# Nanobody mutations against hydroxymethylpyrimidine/phosphomethylpyrimidine kinase

The target was hydroxymethylpyrimidine/phosphomethylpyrimidine kinase, an enzyme of thiamine biosynthesis.

Target sequence: MIKKALTIAGSDSGGGAGIQTDLKTFENTGVFGMSAITAVTAQNTLGVTAIHYIPAPVVAAQIDAVLSDLGADAVKIGMLGNAEIAATVAAKLREYRLEKVVLDPVMVATSGDLLLEENAVAVVREKLIPLALIITPNKHEAELLAGMKISGLETAREAARRIHHLGAKGVLLKGGHFQGDTAIDLYYDGAVFHEFAKPRIATRNQHGTGCTLAAAVAAYLCFDLPPVEAIARAKDYVWQRLQAASRHRLGAGSGPICLPMQSHHP

Starting nanobody, numbered sequentially along the chain: EVKLVESGGGLVQPGGSLRLSCAASGSVSNFDFMGWYRQTPGKQRDLVADILIDGDPDYGDSVKGRFTISRDNTKNTVYLQMNSLKPEDTAVYYCYGFEEFDYGYWGQGTQVTVSS

The predicted pose of the binder on its target:
């Protein structure tokens, strides 16, 4: 049986993040990848120079086109852009009764400009988090969602409990160099905490790691793996991508983690 | 709140030197990499230099041999020693720091002007 995953996210013209890395991740993990584009970005390794948000009815139409014909075994949600798109996506998740939902809660620009996204954050908190099988916040996003600062493992655990209380079935808090040489991700399933540790890799090619992790979790959920096992495999996938990319330079800025597979050399 | 604060910019004659500093403040571990980009009006930002957490530096072609990047992980600070400055080096210099999972920070920029 062919497994299928839908990514609902923005387009990255540079190919390193967004639906681009999500579709590459689905392909590399043996899942048929599909997309619903929420925004088009003019983006390269140096940053974003233009954004066009897709009208919410067109986002809905893309989701309908995929789900009414092809279906999806899991859904990964990334950049939503604005409150109208976020609400539309939440409504579609309910309409199609989707259960294997991985929510990457992209909430703030790198600048920390929360006020421009304030009503979208509320929609994410109130309408999307309760639909998530797994929410994958980074430290900054977790602080915003939980309403607290994270300064160590105990505050990370408290933030995860608070986010779980908002309605997510599980919380995967991404990142945390609590022991300098080790990258630790923390997963709370509602009862038990799990830690996923990999050695820290010195690399410039880290663009798209958050998107790639969330997409890989969704991909492994397509195979009916329990969330803990899906996360472990996704962490291993991301770590392998970082290691493979670590000595290459693509572009003048932050390069992508998903470089071409060796088996496709001409 | 994590902030990057640049200092050390200014006006200098051709052939002169400047040292830029960028200090991170707020609750943040060491960045996976830090660096400097520069921008002239109407152009995209160019890489000047960056440096990985293990101290491995990289340089843009136009500054190799003239500029030296270093970092002090105990102070979460990156430095750029700029020697043999040319008028073409005139730009706004931006500090950049990357924290894991696609989270990067930019400073507000510091002006460097090289003119006689």
């Amino acid at each position: 049986m062919i497994k299928k995953a839908l990514t609902i996210a923005g387009s990255d013209s540079g190919g390193g993040a967004g639906i681009q890395t999500d579709l590459k991740t689905f392909e590399n993990t043996g899942v048929f990848g599909m997309s619903a584009i929420t925004a088009v970005t003019a983006q390269n390794t140096l940053g974003v120079t233009a954004i066009h948000y897709i009208p919410a009815p067109v986002v809905a139409a893309q989701i309908d086109a995929v789900l009414s014909d092809l279906g999806a075994d899991a859904v990964k949600i990334g950049m939503l852009g604005n409150a109208e798109i976020a609400a539309t996506v939440a409504a579609k998740l309910r309409e199609y009764r989707l259960e294997k939902v991985v929510l990457d809660p992209v909430m703030v620009a790198t600048s920390g400009d929360l006020l421009l996204e304030e009503n979208a954050v509320a929609v994410v908190r109130e309408k999307l988090i309760p639909l998530a099988l797994i929410i994958t916040p980074n430290k900054h996003e977790a602080e915003l969602l939980a309403g607290m600062k994270i300064s160590g493992l105990e505050t990370a655990r408290e933030a995860a409990r608070r986010i779980h209380h908002l309605g997510a079935k599980g919380v995967l808090l991404k990142g945390g160099h609590f022991q300098g040489d080790t990258a630790i991700d923390l997963y709370y399933d509602g009862a038990v905490f799990h830690e996923f540790a990999k050695p820290r890799i010195a690399t410039r090619n880290q663009h798209g790691t958050g998107c790639t992790l969330a997409a890989a979790v969704a991909a492994y959920l397509c195979f009916d793996l329990p969330p803990v096992e899906a996360i472990a495999r996704a962490k291993d996938y991301v770590w392998q991508r970082l290691q493979a990319a670590s000595r290459h330079r693509l572009g003048a800025g932050s390069g992508p983690i998903c470089l071409p597979m060796q088996s496709h050399h001409p | 709140e994590v902030k990057l604060v640049e200092s050390g910019g200014g006006l200098v004659q051709p052939g002169g030197s400047l040292r830029l500093s960028c200090a991170a403040s707020g609750s943040v571990s060491n960045f996976d990499f830090m660096g400097w980009y520069r921008q002239t009006p109407g152009k995209q930002r160019d890489l000047v230099a960056d440096i990985l957490i293990d101290g491995d530096p990289d340089y843009g072609d136009s500054v190799k041999g003239r500029f030296t990047i270093s970092r002090d992980n105990t102070k979460n600070t990156v430095y750029l020693q700029m020697n043999s400055l040319k008028p073409e080096d005139t730009a706004v210099y931006y500090c950049y720091g990357f924290e894991e999972f696609d989270y990067g920070y930019w400073g507000q920029g510091t002006q460097v002007t090289v003119s006689s």

The site consisted largely of loops. The nanobody's CDR1 and CDR2 faced target Arg200, Arg204 and Arg249, while CDR3 reached target His140 and a pocket lined by Lys174, Asp185, Thr209 and Leu213. All structures and outcomes here were predicted computationally, and none was tested experimentally. Each mutant was built from and compared with the working design, the best sequence up to that point.

## D32Y

Asp32 in CDR1 formed a salt bridge with target Arg200 and a hydrogen bond with Gln206. Tyrosine was predicted to be harmless but no better, and was not kept. It lay against the same two residues, so packing may have offset the lost polar bonds.

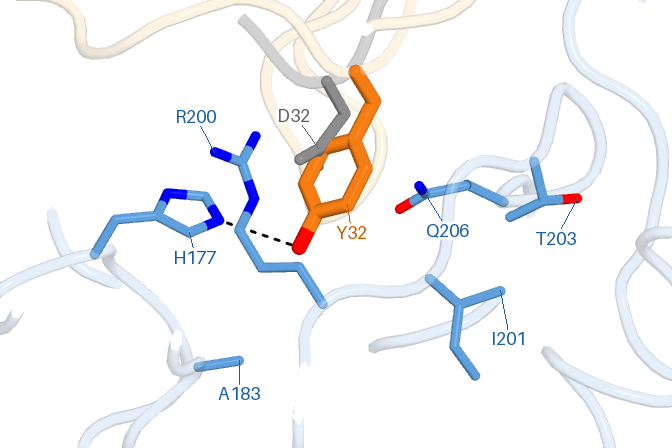
D32Y is shown with the old side chain gray, the new one orange, and target residues, including Arg200 and Gln206, blue. These views use one predicted model apiece and draw its polar contacts as dashes; some don't hold up in repeat predictions, and the text doesn't count them.

## I51P + Y103S

Ile51 in CDR2 grazed target Arg204, while Tyr103 in CDR3 rested on Val108 and hydrogen-bonded to His140. The calculation strongly disfavored the pair. Neither new residue held a stable contact, and the nanobody shifted on the target. Proline may have distorted CDR2, or serine may have been too small to replace the ring.

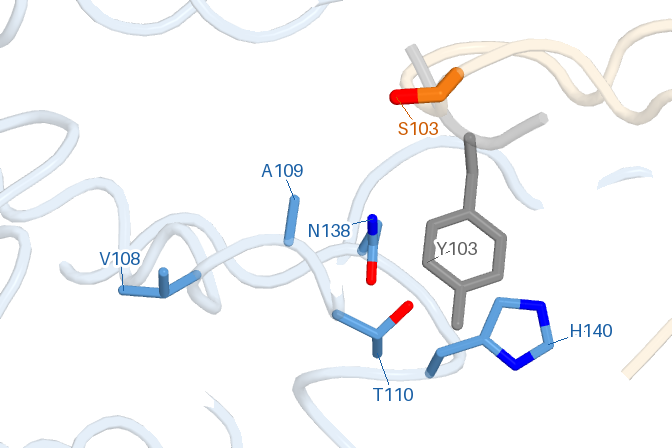
Y103S is shown with target Val108, Asn138 and His140.

## Y103L

Binder Tyr103, the partner of target Val108 and His140, was next changed alone. Leucine was expected to leave affinity about the same, so tyrosine stayed. Leu103 packed against target Asn138 and His140, and binder Tyr105 picked up a hydrogen bond to His140, suggesting that the ring at 103 was replaceable.

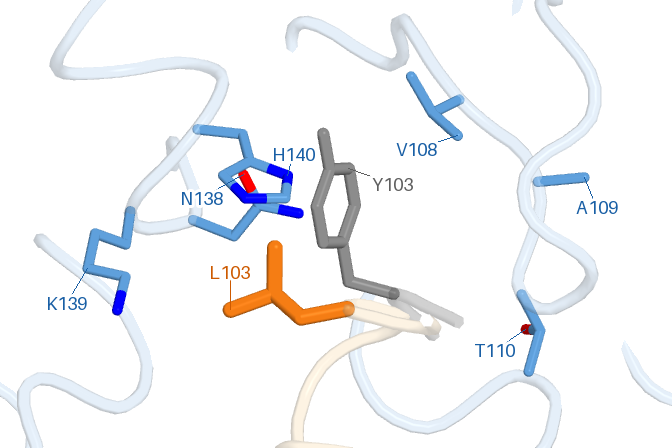
Y103L appears beside target Val108, Asn138 and His140.

## S29D + F101Y

Ser29 in CDR1 had no lasting contact, whereas Phe101 in CDR3 occupied the target pocket between Lys174 and Leu213. This pair was predicted to be helpful and entered the working design. Asp29 touched target Phe178, and Tyr101 kept the ring's packing while adding hydrogen bonds to Asp185 and Lys235. A hydroxyl plausibly suited those charged groups, though this mutant could not separate the two mutations.

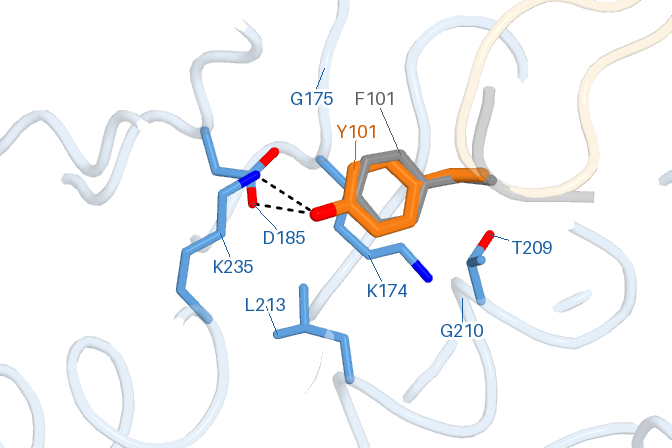
F101Y is surrounded by target Lys174, Asp185, Leu213 and Lys235.

## D102Q

Asp102 in CDR3 hydrogen-bonded to the backbone of target Gly208, Thr209 and Gly210. The calculation was indifferent to glutamine, which was not adopted. Gln102 bonded instead to the backbone of target Lys139 and Lys174, and binder Tyr101 lost its hold on Asp185. New bonds from binder Ser27 and Trp106 may have helped balance the exchange.

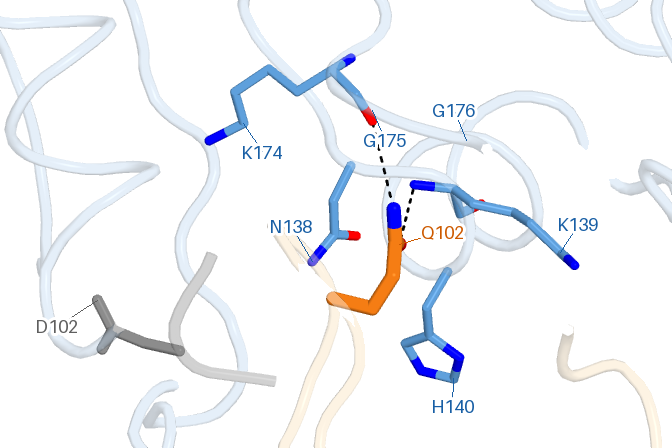
D102Q is shown near target Lys139 and Lys174, with the old binder laid onto the new pose.

## L52P + D58S

In CDR2, Leu52 lay along target Ala202, Thr203 and Arg204, and Asp58 formed a salt bridge with Arg249. Mutating both was expected to reduce affinity sharply. Pro52 only brushed Ala202. Ser58 hydrogen-bonded to Arg249, but that arginine lost its salt bridges to both binder positions 50 and 58. Lost packing, lost charge pairing and backbone strain could all have contributed.

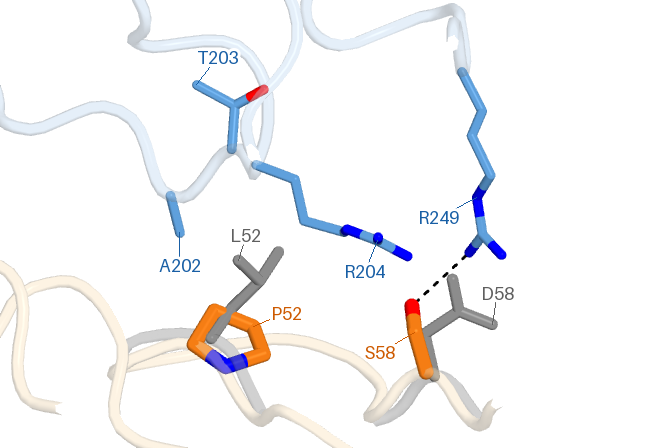
L52P + D58S is drawn with target Ala202, Thr203, Arg204 and Arg249.

## I53F + E100D

Ile53 in CDR2 touched target Arg200, and Glu100 in CDR3 touched Gly175 while sitting near the like charge of Asp185. The calculation favored this mutant, which became the working design. Phe53 spread across target Arg200, Ile201 and Ala202, and the backbone of binder residues 29 and 31 bonded to Arg200. Asp100 reached target His177 and the Gly176 backbone. Broader packing, eased repulsion or both may have explained the gain.

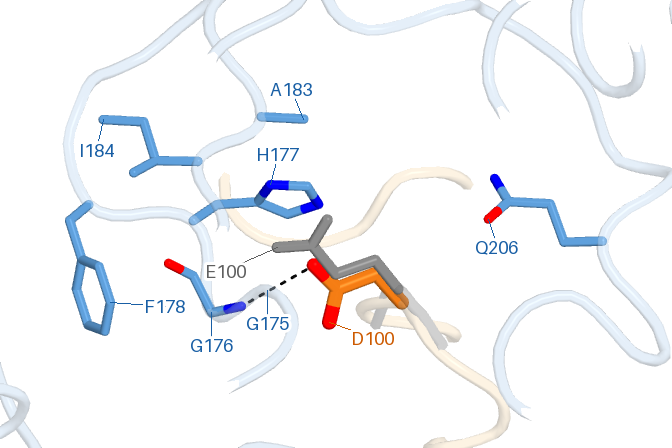
E100D is shown with target Gly175, Gly176 and His177.

## F53I + Y101A

Binder Phe53 covered target residues 200 to 202, and Tyr101 filled the pocket. Removing both rings was predicted to be harmful. Ile53 made only glancing contacts, and Ala101 touched just target Asn138. Lost packing was the likely cause, with each position's share unresolved.

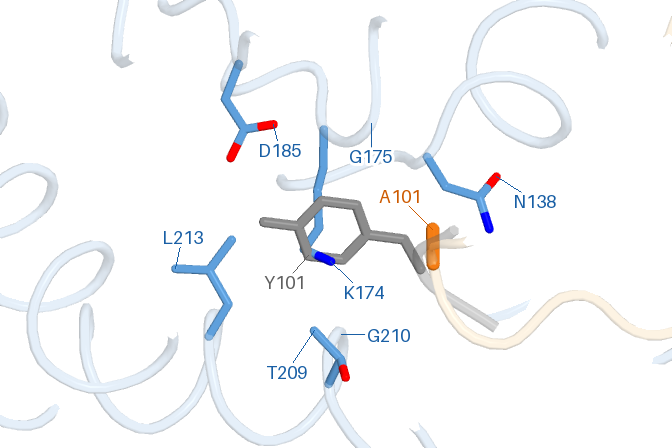
Y101A appears among target Asn138, Lys174, Asp185 and Leu213.

## F53I

Here binder Phe53, lying over target Arg200, Ile201 and Ala202, was reverted alone. The change was expected to reduce affinity. Isoleucine missed Ile201, and the CDR1 backbone bonds to Arg200 disappeared. This supported a contribution from phenylalanine itself, probably through its broader surface.

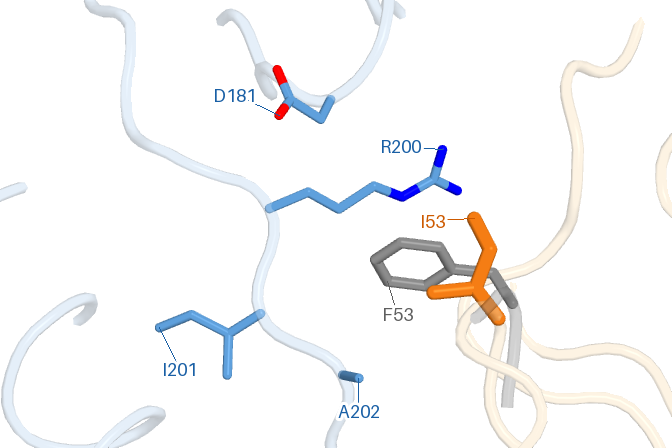
F53I is shown against target Arg200, Ile201 and Ala202.

## D102P + G104F

In CDR3, Asp102 bonded to the backbone of target Gly208 and Gly210, while Gly104 made no consistent contact. The pair was predicted to be very harmful. The nanobody moved, leaving Pro102 skimming target residues 108 to 110 and Phe104 against Ser254. Adding proline and removing glycine both restrict a backbone, so the loop may have lost access to its earlier shape.

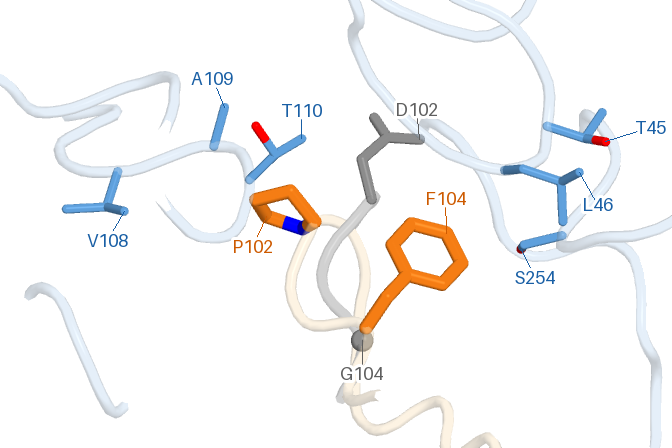
D102P + G104F is shown near target Val108, Thr110 and Ser254, with the old binder laid onto the new pose.

## P57N

Pro57 in CDR2 scarcely reached target Arg204. Asparagine was predicted to be neutral and was not retained. Its contact was equally faint, consistent with a peripheral position.

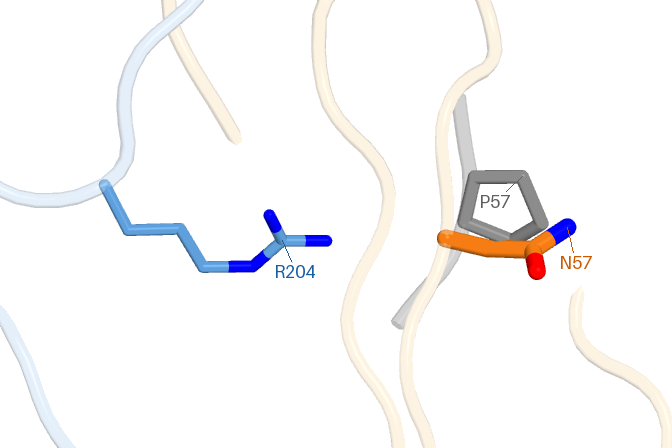
P57N is drawn beside target Arg204.

## Y101F

Binder Tyr101 packed in the pocket and hydrogen-bonded to target Asp185 and Lys235. Deleting its hydroxyl was disfavored by the calculation. Phenylalanine kept the packing but lost both bonds, suggesting that the polar tip mattered, although contacts outside the pocket also changed.

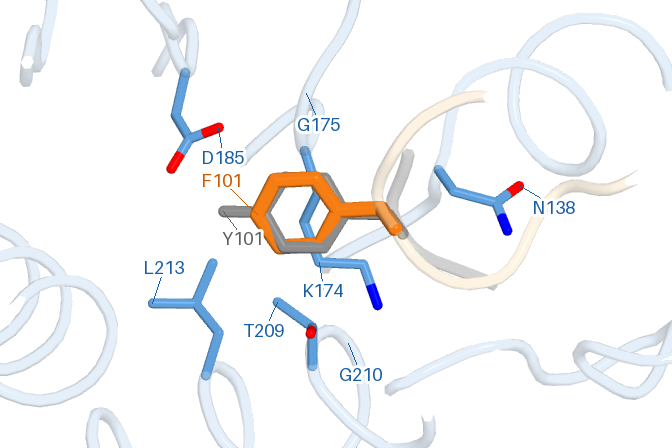
Y101F is shown with target Lys174, Asp185, Thr209 and Leu213.

## F33G + Y101M

Phe33 in CDR1 leaned on target Arg204, and binder Tyr101 held the pocket. Together, the mutations were expected to reduce affinity. Gly33 lost steady contact, while Met101 touched target Lys174, Thr209 and Leu213 without bonding to Asp185 or Lys235. Either loss could have accounted for the result.

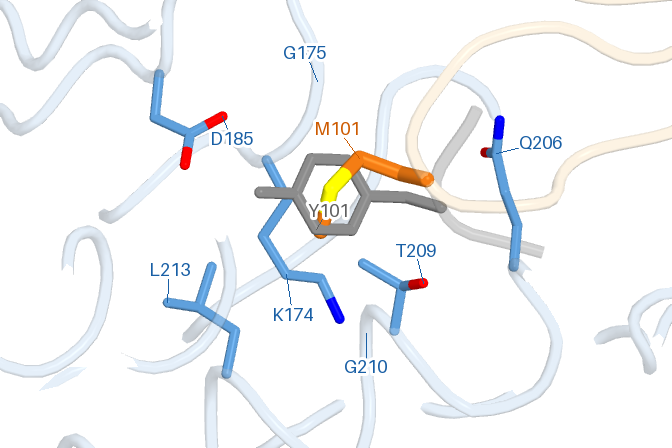
Y101M appears with target Lys174, Gln206, Thr209 and Leu213.

## F98E

Phe98 in CDR3 rested against target Gln206. Glutamate was expected to enhance affinity and joined the working design. It preserved that contact and added hydrogen bonds to target Gln206 and Ser254, while neighboring binder Glu99 gained bonds to His140 and Gln206. This polar patch apparently suited a hydrogen-bond acceptor better than a nonpolar ring.

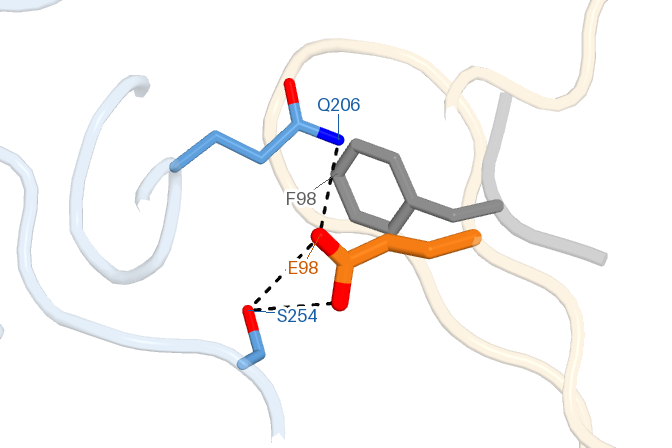
F98E is shown with target Gln206 and Ser254.

## N30D + P57T

Asn30 in CDR1 and Pro57 in CDR2 lightly touched target Arg200 and Arg204, respectively. The calculation found little difference, and the working design stood. Thr57 remained marginal, while Asp30 formed a salt bridge with Arg200. That bridge may have added little because binder Asp32 already paired with the same arginine.

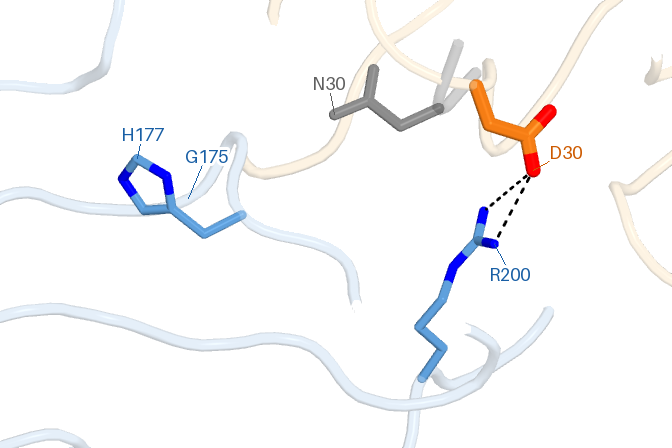
N30D is drawn near target His177 and Arg200.

## The final design and what the predictions favored

The best design carried S29D + I53F + F98E + E100D + F101Y. The calculation favored it strongly over the start and modelled its interface with confidence.

Final nanobody: EVKLVESGGGLVQPGGSLRLSCAASGSVDNFDFMGWYRQTPGKQRDLVADILFDGDPDYGDSVKGRFTISRDNTKNTVYLQMNSLKPEDTAVYYCYGEEDYDYGYWGQGTQVTVSS

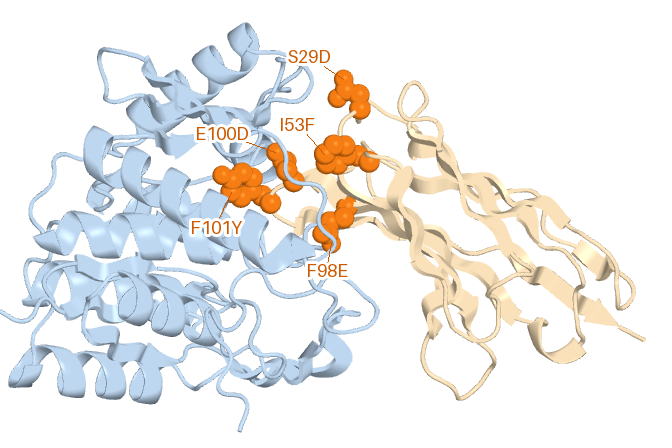
The final complex is shown with the target pale blue, the binder pale orange and the mutated side chains as orange spheres.

In CDR3, the predictions favored tyrosine at 101, with its ring in the pocket and its hydroxyl near target Asp185 and Lys235, and glutamate at 98, facing Gln206 and Ser254. In CDR2, they favored phenylalanine over isoleucine at 53, across target residues 200 to 202. Single mutations supported all three choices, whereas binder Asp29 and Asp100 were never tested alone.

The target's arginines were met by both charge and packing. Binder Asp32, Asp50, Asp56 and Asp58 supplied salt bridges, while Phe33 and Leu52 lay against target Arg204. Extra acid at binder position 30 brought no evident gain, and positions 32, 57, 102 and 103 each tolerated a substitution.

The predictions argued against giving up the ring at 53 or the hydroxyl at 101. They also suggested caution with proline: each of the most strongly disfavored mutants introduced one, at 51, 52 or 102, though always alongside a second mutation.